Biochemist: The target is a DUF2158 domain-containing protein from Acinetobacter, and the binder is an 85-residue minibinder.

Target sequence: MGKFNIGDVVYLKSGSPAMTINRLIEERGNVECVWFVENEQKQFIFNEDTLIPKDPKSGFIEVWSNSERSSF

Starting design: SPNESADELLDVLDNAARELERVAKSAASRTVARITMGHVRYMRRERAERAARGEGEGEDDPEEVDALRLQIASLKRMIAEAKAS

Modelled complex:
């Protein structure tokens, strides 16, 4: 069924600012996400399967700048 | 159109995101454009990988198609607003 609730913080698997679930789209598996950029609110609808609850940059995304030296 | 494929809608969405980036006058709208272009690349990759595994042999997921249509409509609205201001 749905994986997320209103108020959850989510990210696109492809990368995005932190977004908040604002509304669940009944019967569709889609959710409305909101976020702010420079005091302007934006909202967009995504399918929940493209969202994750953790920032993909926190350790699970590919890094183009090749910071492969960093491990420990 | 109810018969547009997800791949056709991804092309439309990508074109709309590029247009929004070109005309946007705010950081917020440029951010929408940029995350949308990344999202299109992700979805194209995921769909290609599913097809390579033989999992995409059928109908597009109606929820996926609905999301793409809503995203396109939202970007077109933002483009029109940017041009009007």
């Amino acid at each position: 069924m749905g994986k997320f609730n209103i108020g959850d913080v989510v990210y696109l698997k492809s990368g995005s600012p932190a977004m908040t679930i604002n509304r669940l789209i009944e019967e569709r598996g889609n959710v409305e996400c909101v976020w702010f950029v420079e005091n302007e609110q934006k909202q967009f609808i995504f399918n929940e399967d493209t969202l994750i609850p953790k920032d993909p940059k926190s350790g699970f995304i590919e890094v183009w700048s090749n910071s492969e030296r960093s491990s420990f | 159109s109810p018969n547009e494929s997800a791949d056709e809608l991804l092309d439309v969405l990508d074109n709309a995101a590029r247009e929004l980036e070109r005309v946007a006058k705010s950081a917020a709208s440029r951010t929408v454009a940029r995350i949308t272009m990344g999202h299109v690349r992700y979805m194209r990759r995921e769909r290609a990988e599913r097809a390579a595994r033989g999992e995409g042999e059928g109908e597009d997921d109606p929820e996926e198609v609905d999301a793409l249509r809503l995203q396109i409509a939202s970007l077109k609205r933002m483009i029109a607003e940017a041009k009007a201001s």

How does the binder sit?

Structural biologist: Its second and third helices lie against a surface made largely of strands. On helix 2, A28, T31, V32 and I35 cover a patch around target W35, V37 and K42, while H39 and Y42 reach the loop from target L12 to S14. Helix 3 runs from target R28 and N30 to F44 and I45. These structures, and every verdict on whether binding rises, falls or holds, are computed rather than measured.

Biochemist: Each trial is compared with the incumbent, the best design so far. How do you rate Q to Y at position 71?

Structural biologist: Harmful to predicted binding. Binder Q71, on helix 3, rests against target F44 and hydrogen-bonds to the backbone of I45. The tyrosine variant cannot be placed reliably, but a bulky ring probably cannot reproduce the amide's bond.

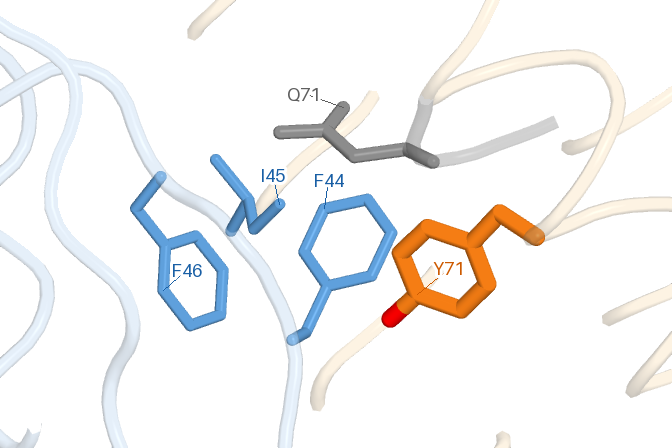
Q to Y at position 71, with the old side chain in gray, the new one in orange, and target F44, I45 and F46 in blue. Dashes in these pictures mark polar contacts in a single prediction; the description keeps to bonds found in a majority of the models.

Biochemist: Is D to F at position 66 predicted to bind more strongly?

Structural biologist: No, it appears comparable, so the incumbent stays. Binder D66 forms a salt bridge from helix 3 to target R28, whereas phenylalanine only grazes target N30. That suggests the bridge is dispensable.

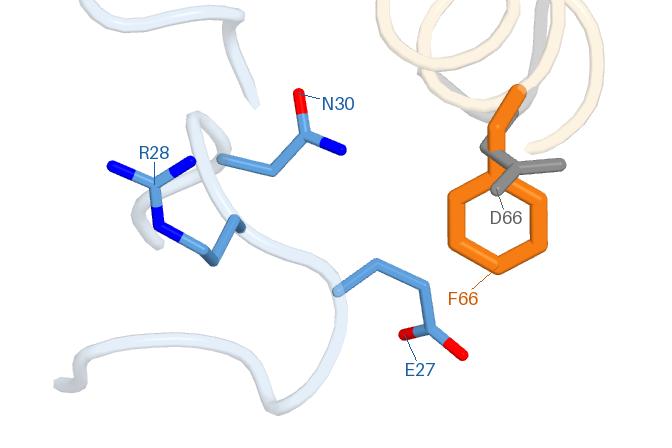
D to F at position 66, beside target E27, R28 and N30.

Biochemist: Would you expect Q to I at position 71 to loosen the binder's hold?

Structural biologist: Yes, the modelled hold loosens. No dependable binding arrangement emerges, but isoleucine's side chain cannot hydrogen-bond to the target I45 backbone, and being hydrophobic near F44 apparently does not compensate.

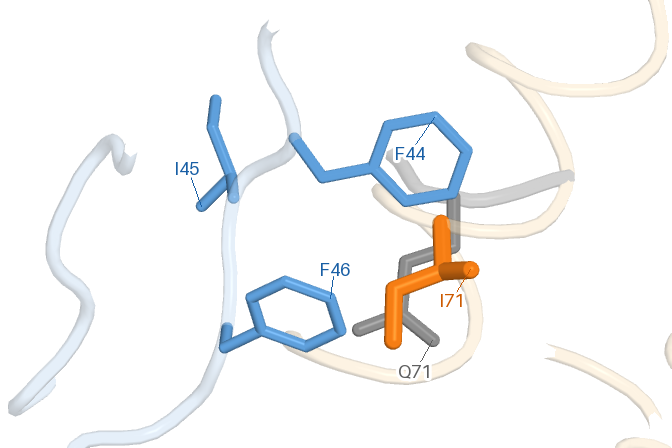
Q to I at position 71, with target F44, I45 and F46.

Biochemist: How would you classify the effect of Q to V at position 71?

Structural biologist: Predicted binding is greatly decreased. The variant's placement is uncertain. Valine lacks the amide and is shorter than isoleucine, so it may sacrifice packing on target F44 as well as the hydrogen bond.

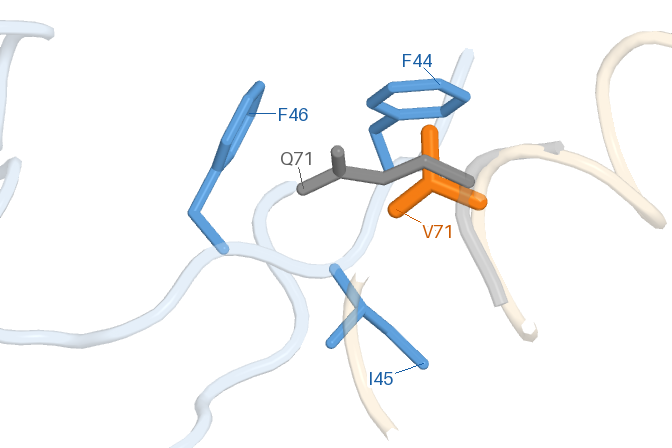
Q to V at position 71, laid onto the earlier design's pose, with target F44, I45 and F46.

Biochemist: Is H to M at position 39 worth it?

Structural biologist: Probably not; binding is predicted to fall. Binder H39, on helix 2, nestles against target L12, F46 and T50. The methionine variant gives no trustworthy contacts, though a flexible chain may fill that space less well than the ring.

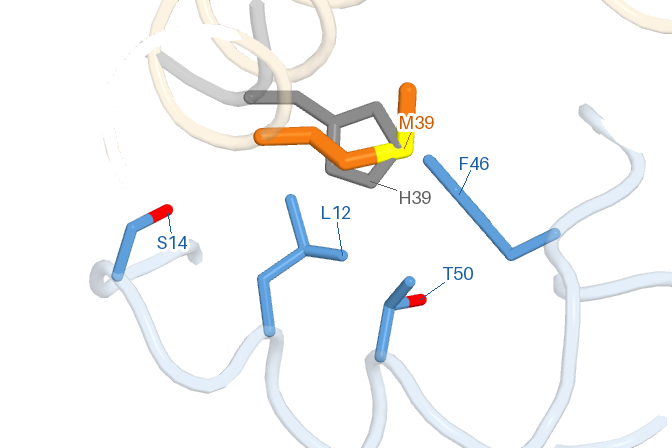
H to M at position 39, among target L12, S14, F46 and T50.

Biochemist: Does S to H at position 26 gain or lose affinity?

Structural biologist: It loses predicted affinity. Binder S26 lies in a loop and just brushes target E40. Histidine may be too large there, but the complex is too uncertain to establish a cause.

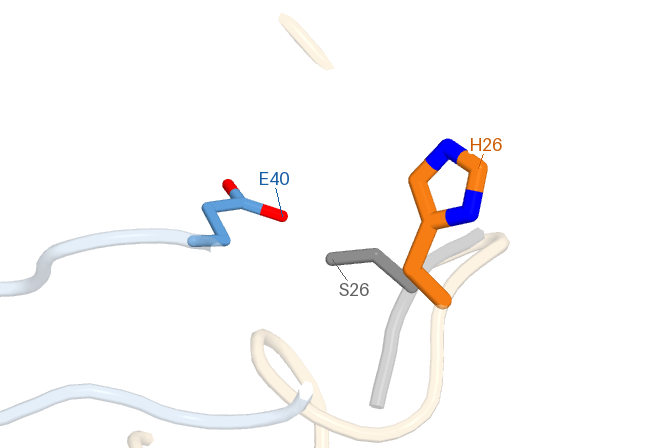
S to H at position 26, overlaid on the earlier design's pose, near target E40.

Biochemist: Rate H to T at position 39 for me.

Structural biologist: Very harmful, by the prediction. There is no reliable structure to inspect. Threonine is short and branches next to the backbone, so it may both fall short of histidine's partners, target L12, F46 and T50, and weaken the helix.

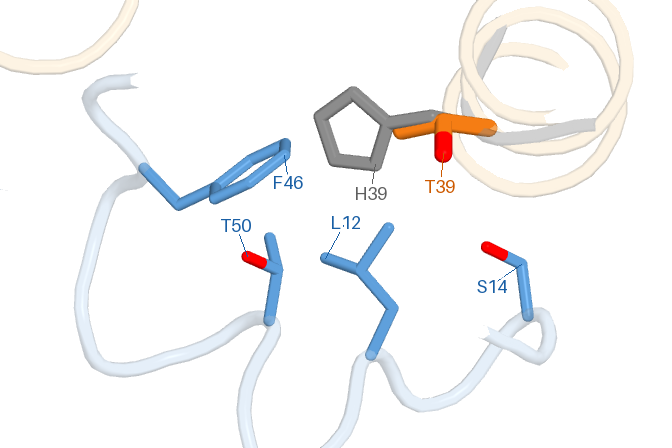
H to T at position 39, laid onto the earlier design's pose, with target L12, S14, F46 and T50.

Biochemist: Is S to N at position 74 expected to bind more strongly?

Structural biologist: No, it is expected to bind more weakly. Binder S74, on helix 3, sits against target F44. Where asparagine ends up is unclear, but its larger polar group may be a poor neighbour for that aromatic ring.

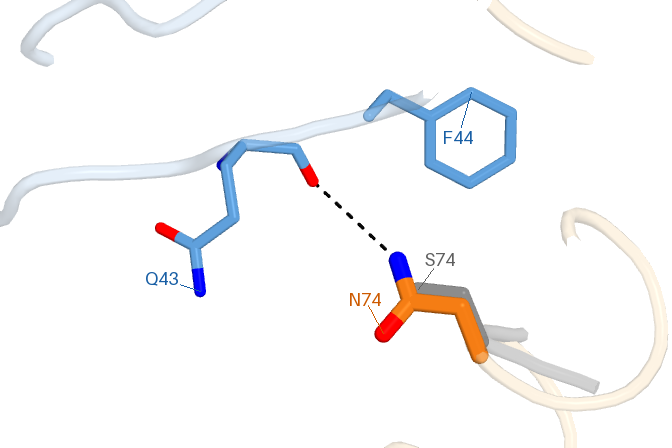
S to N at position 74, beside target Q43 and F44.

Biochemist: Would E to G at position 63 loosen the hold?

Structural biologist: No, the predicted hold tightens greatly, and this variant becomes the incumbent. Binder E63, early in helix 3, leans on target R28 and makes a backbone hydrogen bond to N30. Glycine gives up the packing but keeps the bond, and binder T31 gains contact with target P17. Removing the side chain may let the binder settle better, although the contacts hardly explain so large a gain.

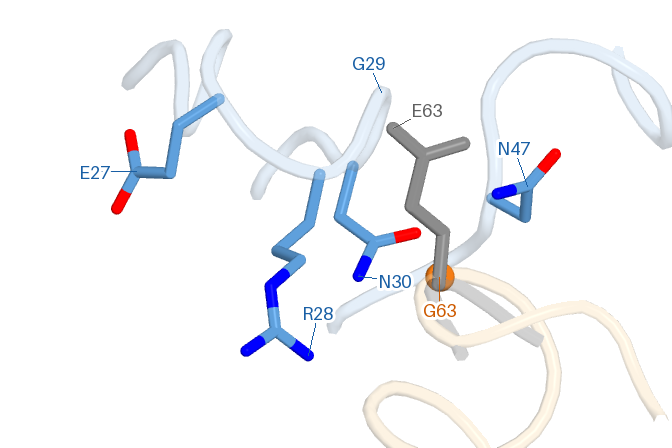
E to G at position 63, with target R28, N30 and N47 among the residues drawn.

Biochemist: With G63 carried forward, classify the effect of L to P at position 75.

Structural biologist: Computed binding is sharply decreased. Both residues touch target F44. Binder I35 picks up target P17, but the incumbent's hydrogen bond from S26 to target E40 disappears. Proline lacks the backbone NH that helical bonding needs, so it probably distorts helix 3.

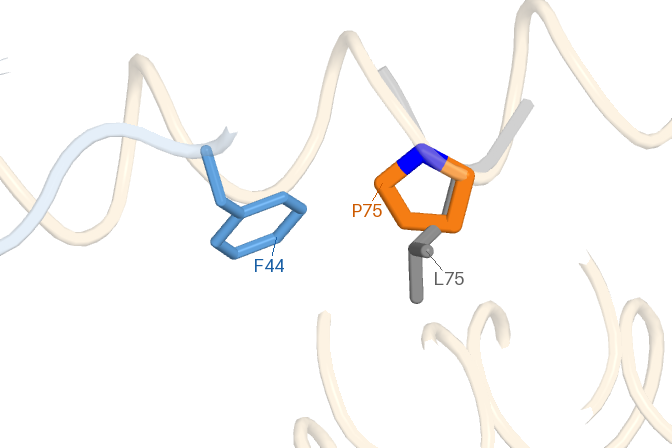
L to P at position 75, next to target F44.

Biochemist: What about S to I at position 74? Is it worthwhile?

Structural biologist: Not for binding; little change is expected, and serine stays. Isoleucine keeps the contact with target F44 and adds I45, while binder M78 meets target K42. The site seems to accept hydrophobic bulk without rewarding it.

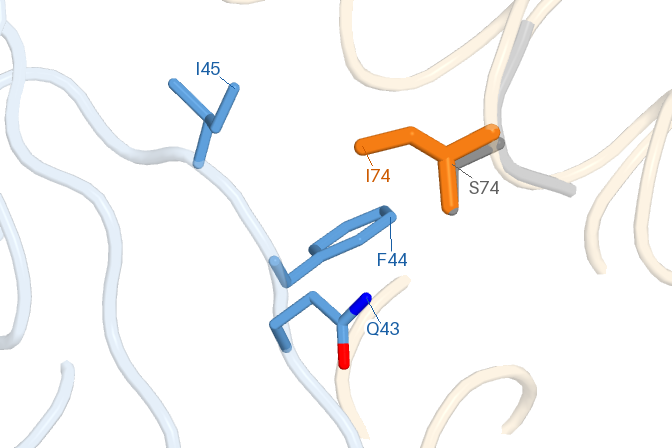
S to I at position 74, with target Q43, F44 and I45.

Biochemist: Tell me whether L to M at position 75 gains or loses affinity.

Structural biologist: Neither; predicted affinity is about the same, so leucine remains. Methionine likewise rests on target F44. Binder M78 also reaches that ring, while binder D66 comes near the similarly charged target E26, and those effects may cancel.

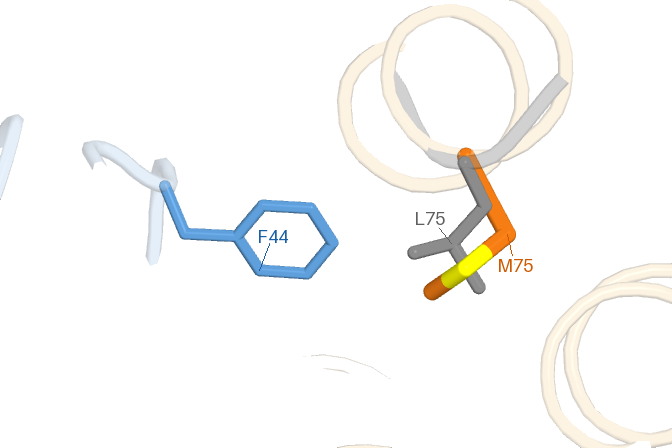
L to M at position 75, beside target F44.

Biochemist: How does A to S at position 28 rate?

Structural biologist: Most likely harmful to binding, as modelled. Binder A28, on helix 2, tucks against target V37, E40 and K42. Serine keeps those neighbours and hydrogen-bonds to E40, and binder I35 gains target P17, but binder S26 loses its own bond to E40. The substitution may merely trade one bond for another while burying a polar group.

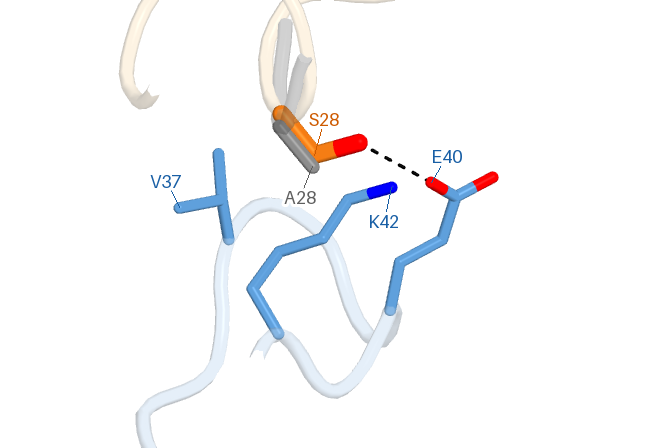
A to S at position 28, among target V37, E40 and K42.

Biochemist: Is S to T at position 29 predicted to bind more strongly?

Structural biologist: Yes, stronger binding is predicted, making this the incumbent. Both residues hydrogen-bond from helix 2 to target K42, so the contacts do not explain the gain. Threonine's methyl group might help orient the hydroxyl.

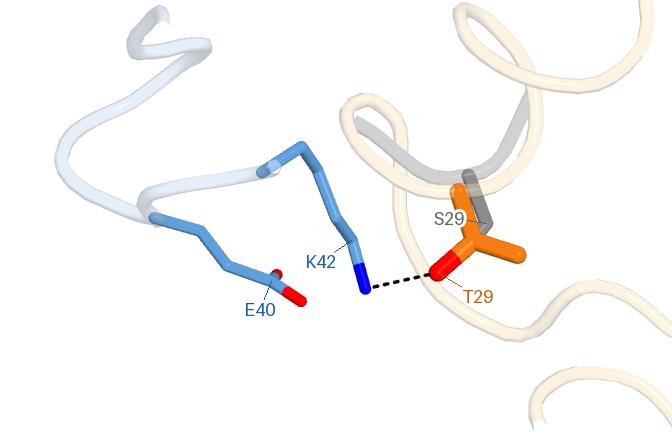
S to T at position 29, with target E40 and K42.

Biochemist: With T29 and G63 in place, would H to L at position 39 loosen the hold?

Structural biologist: No, it is predicted to tighten, and leucine joins the incumbent. It keeps histidine's contacts with target F46 and T50 but drops L12. Leucine is nonpolar, less flexible than methionine and better suited to a helix than threonine, which may explain its advantage. Those substitutions were made in the starting design, however, so the comparison is imperfect.

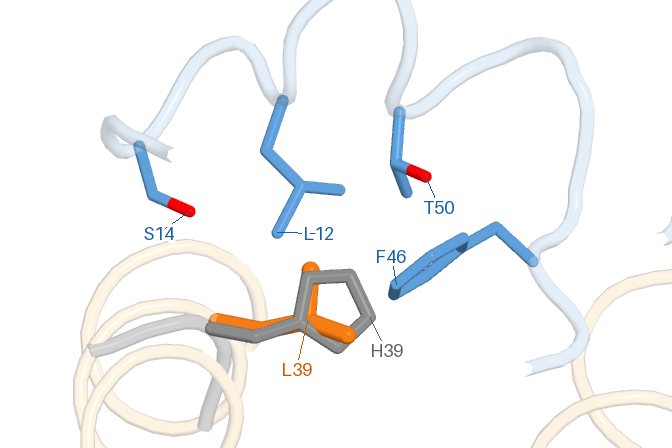
H to L at position 39, among target L12, S14, F46 and T50.

Biochemist: How would you classify T to P at position 36?

Structural biologist: Modelled binding is greatly decreased. Binder T36 only skims target F44. Proline packs against that ring, and binder I35 gains target P17. However, binder S26 loses its hydrogen bond to target E40, and binder A27 and A28 part from target E38 and E40, respectively. Proline probably bends helix 2 and displaces its beginning.

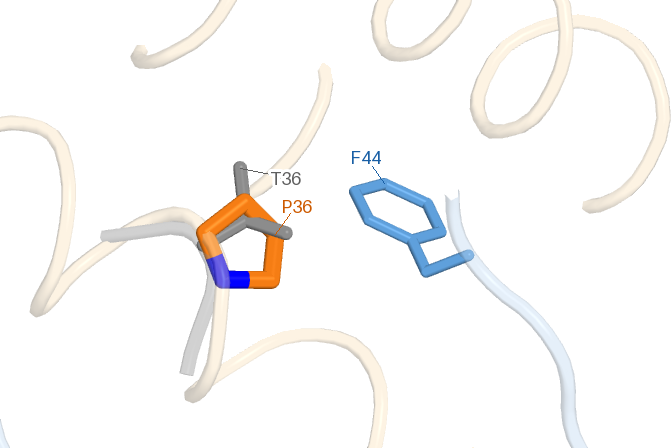
T to P at position 36, next to target F44.

Biochemist: Which design is best overall?

Structural biologist: The one combining E to G at position 63, S to T at position 29 and H to L at position 39. It is predicted to bind far better than the start, and its interface is modelled with confidence.

Final design: SPNESADELLDVLDNAARELERVAKSAATRTVARITMGLVRYMRRERAERAARGEGEGEDDPGEVDALRLQIASLKRMIAEAKAS

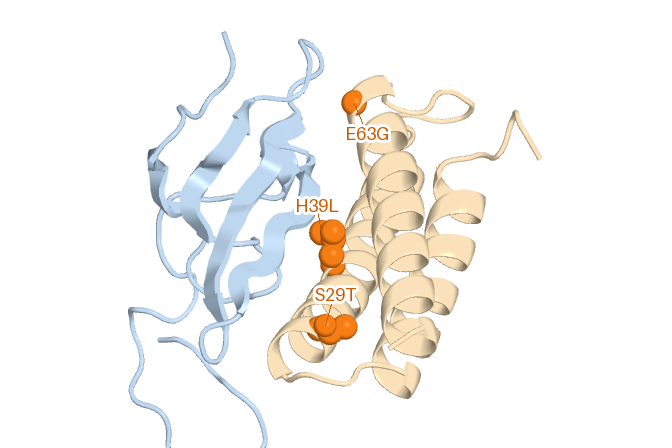
The whole final complex, with the target in pale blue, the binder in pale orange, and side chains that differ from the start as orange spheres.

Biochemist: So what does this target want from a binder?

Structural biologist: The predictions favor nonpolar cover for its aromatic strands, supported by well-placed hydrogen bonds. On helix 2, that means a small A28 against target V37, hydrophobic V32 and I35 over target W35, and leucine at 39 against target F46. The hydroxyls of binder S26 and T29 suit target E40 and K42.

On helix 3, they favor glutamine at 71 for its bond to the target I45 backbone, and glycine over glutamate at 63. Beside target F44, leucine or methionine serves at 75, and serine or isoleucine at 74. The salt bridge from binder D66 appears optional.

They disfavor proline within either helix, tyrosine or branched hydrophobic residues at 71, methionine or threonine at 39, and larger polar replacements at 26, 28 and 74. An added contact alone is a poor guide, since it can come with unchanged or much weaker predicted binding.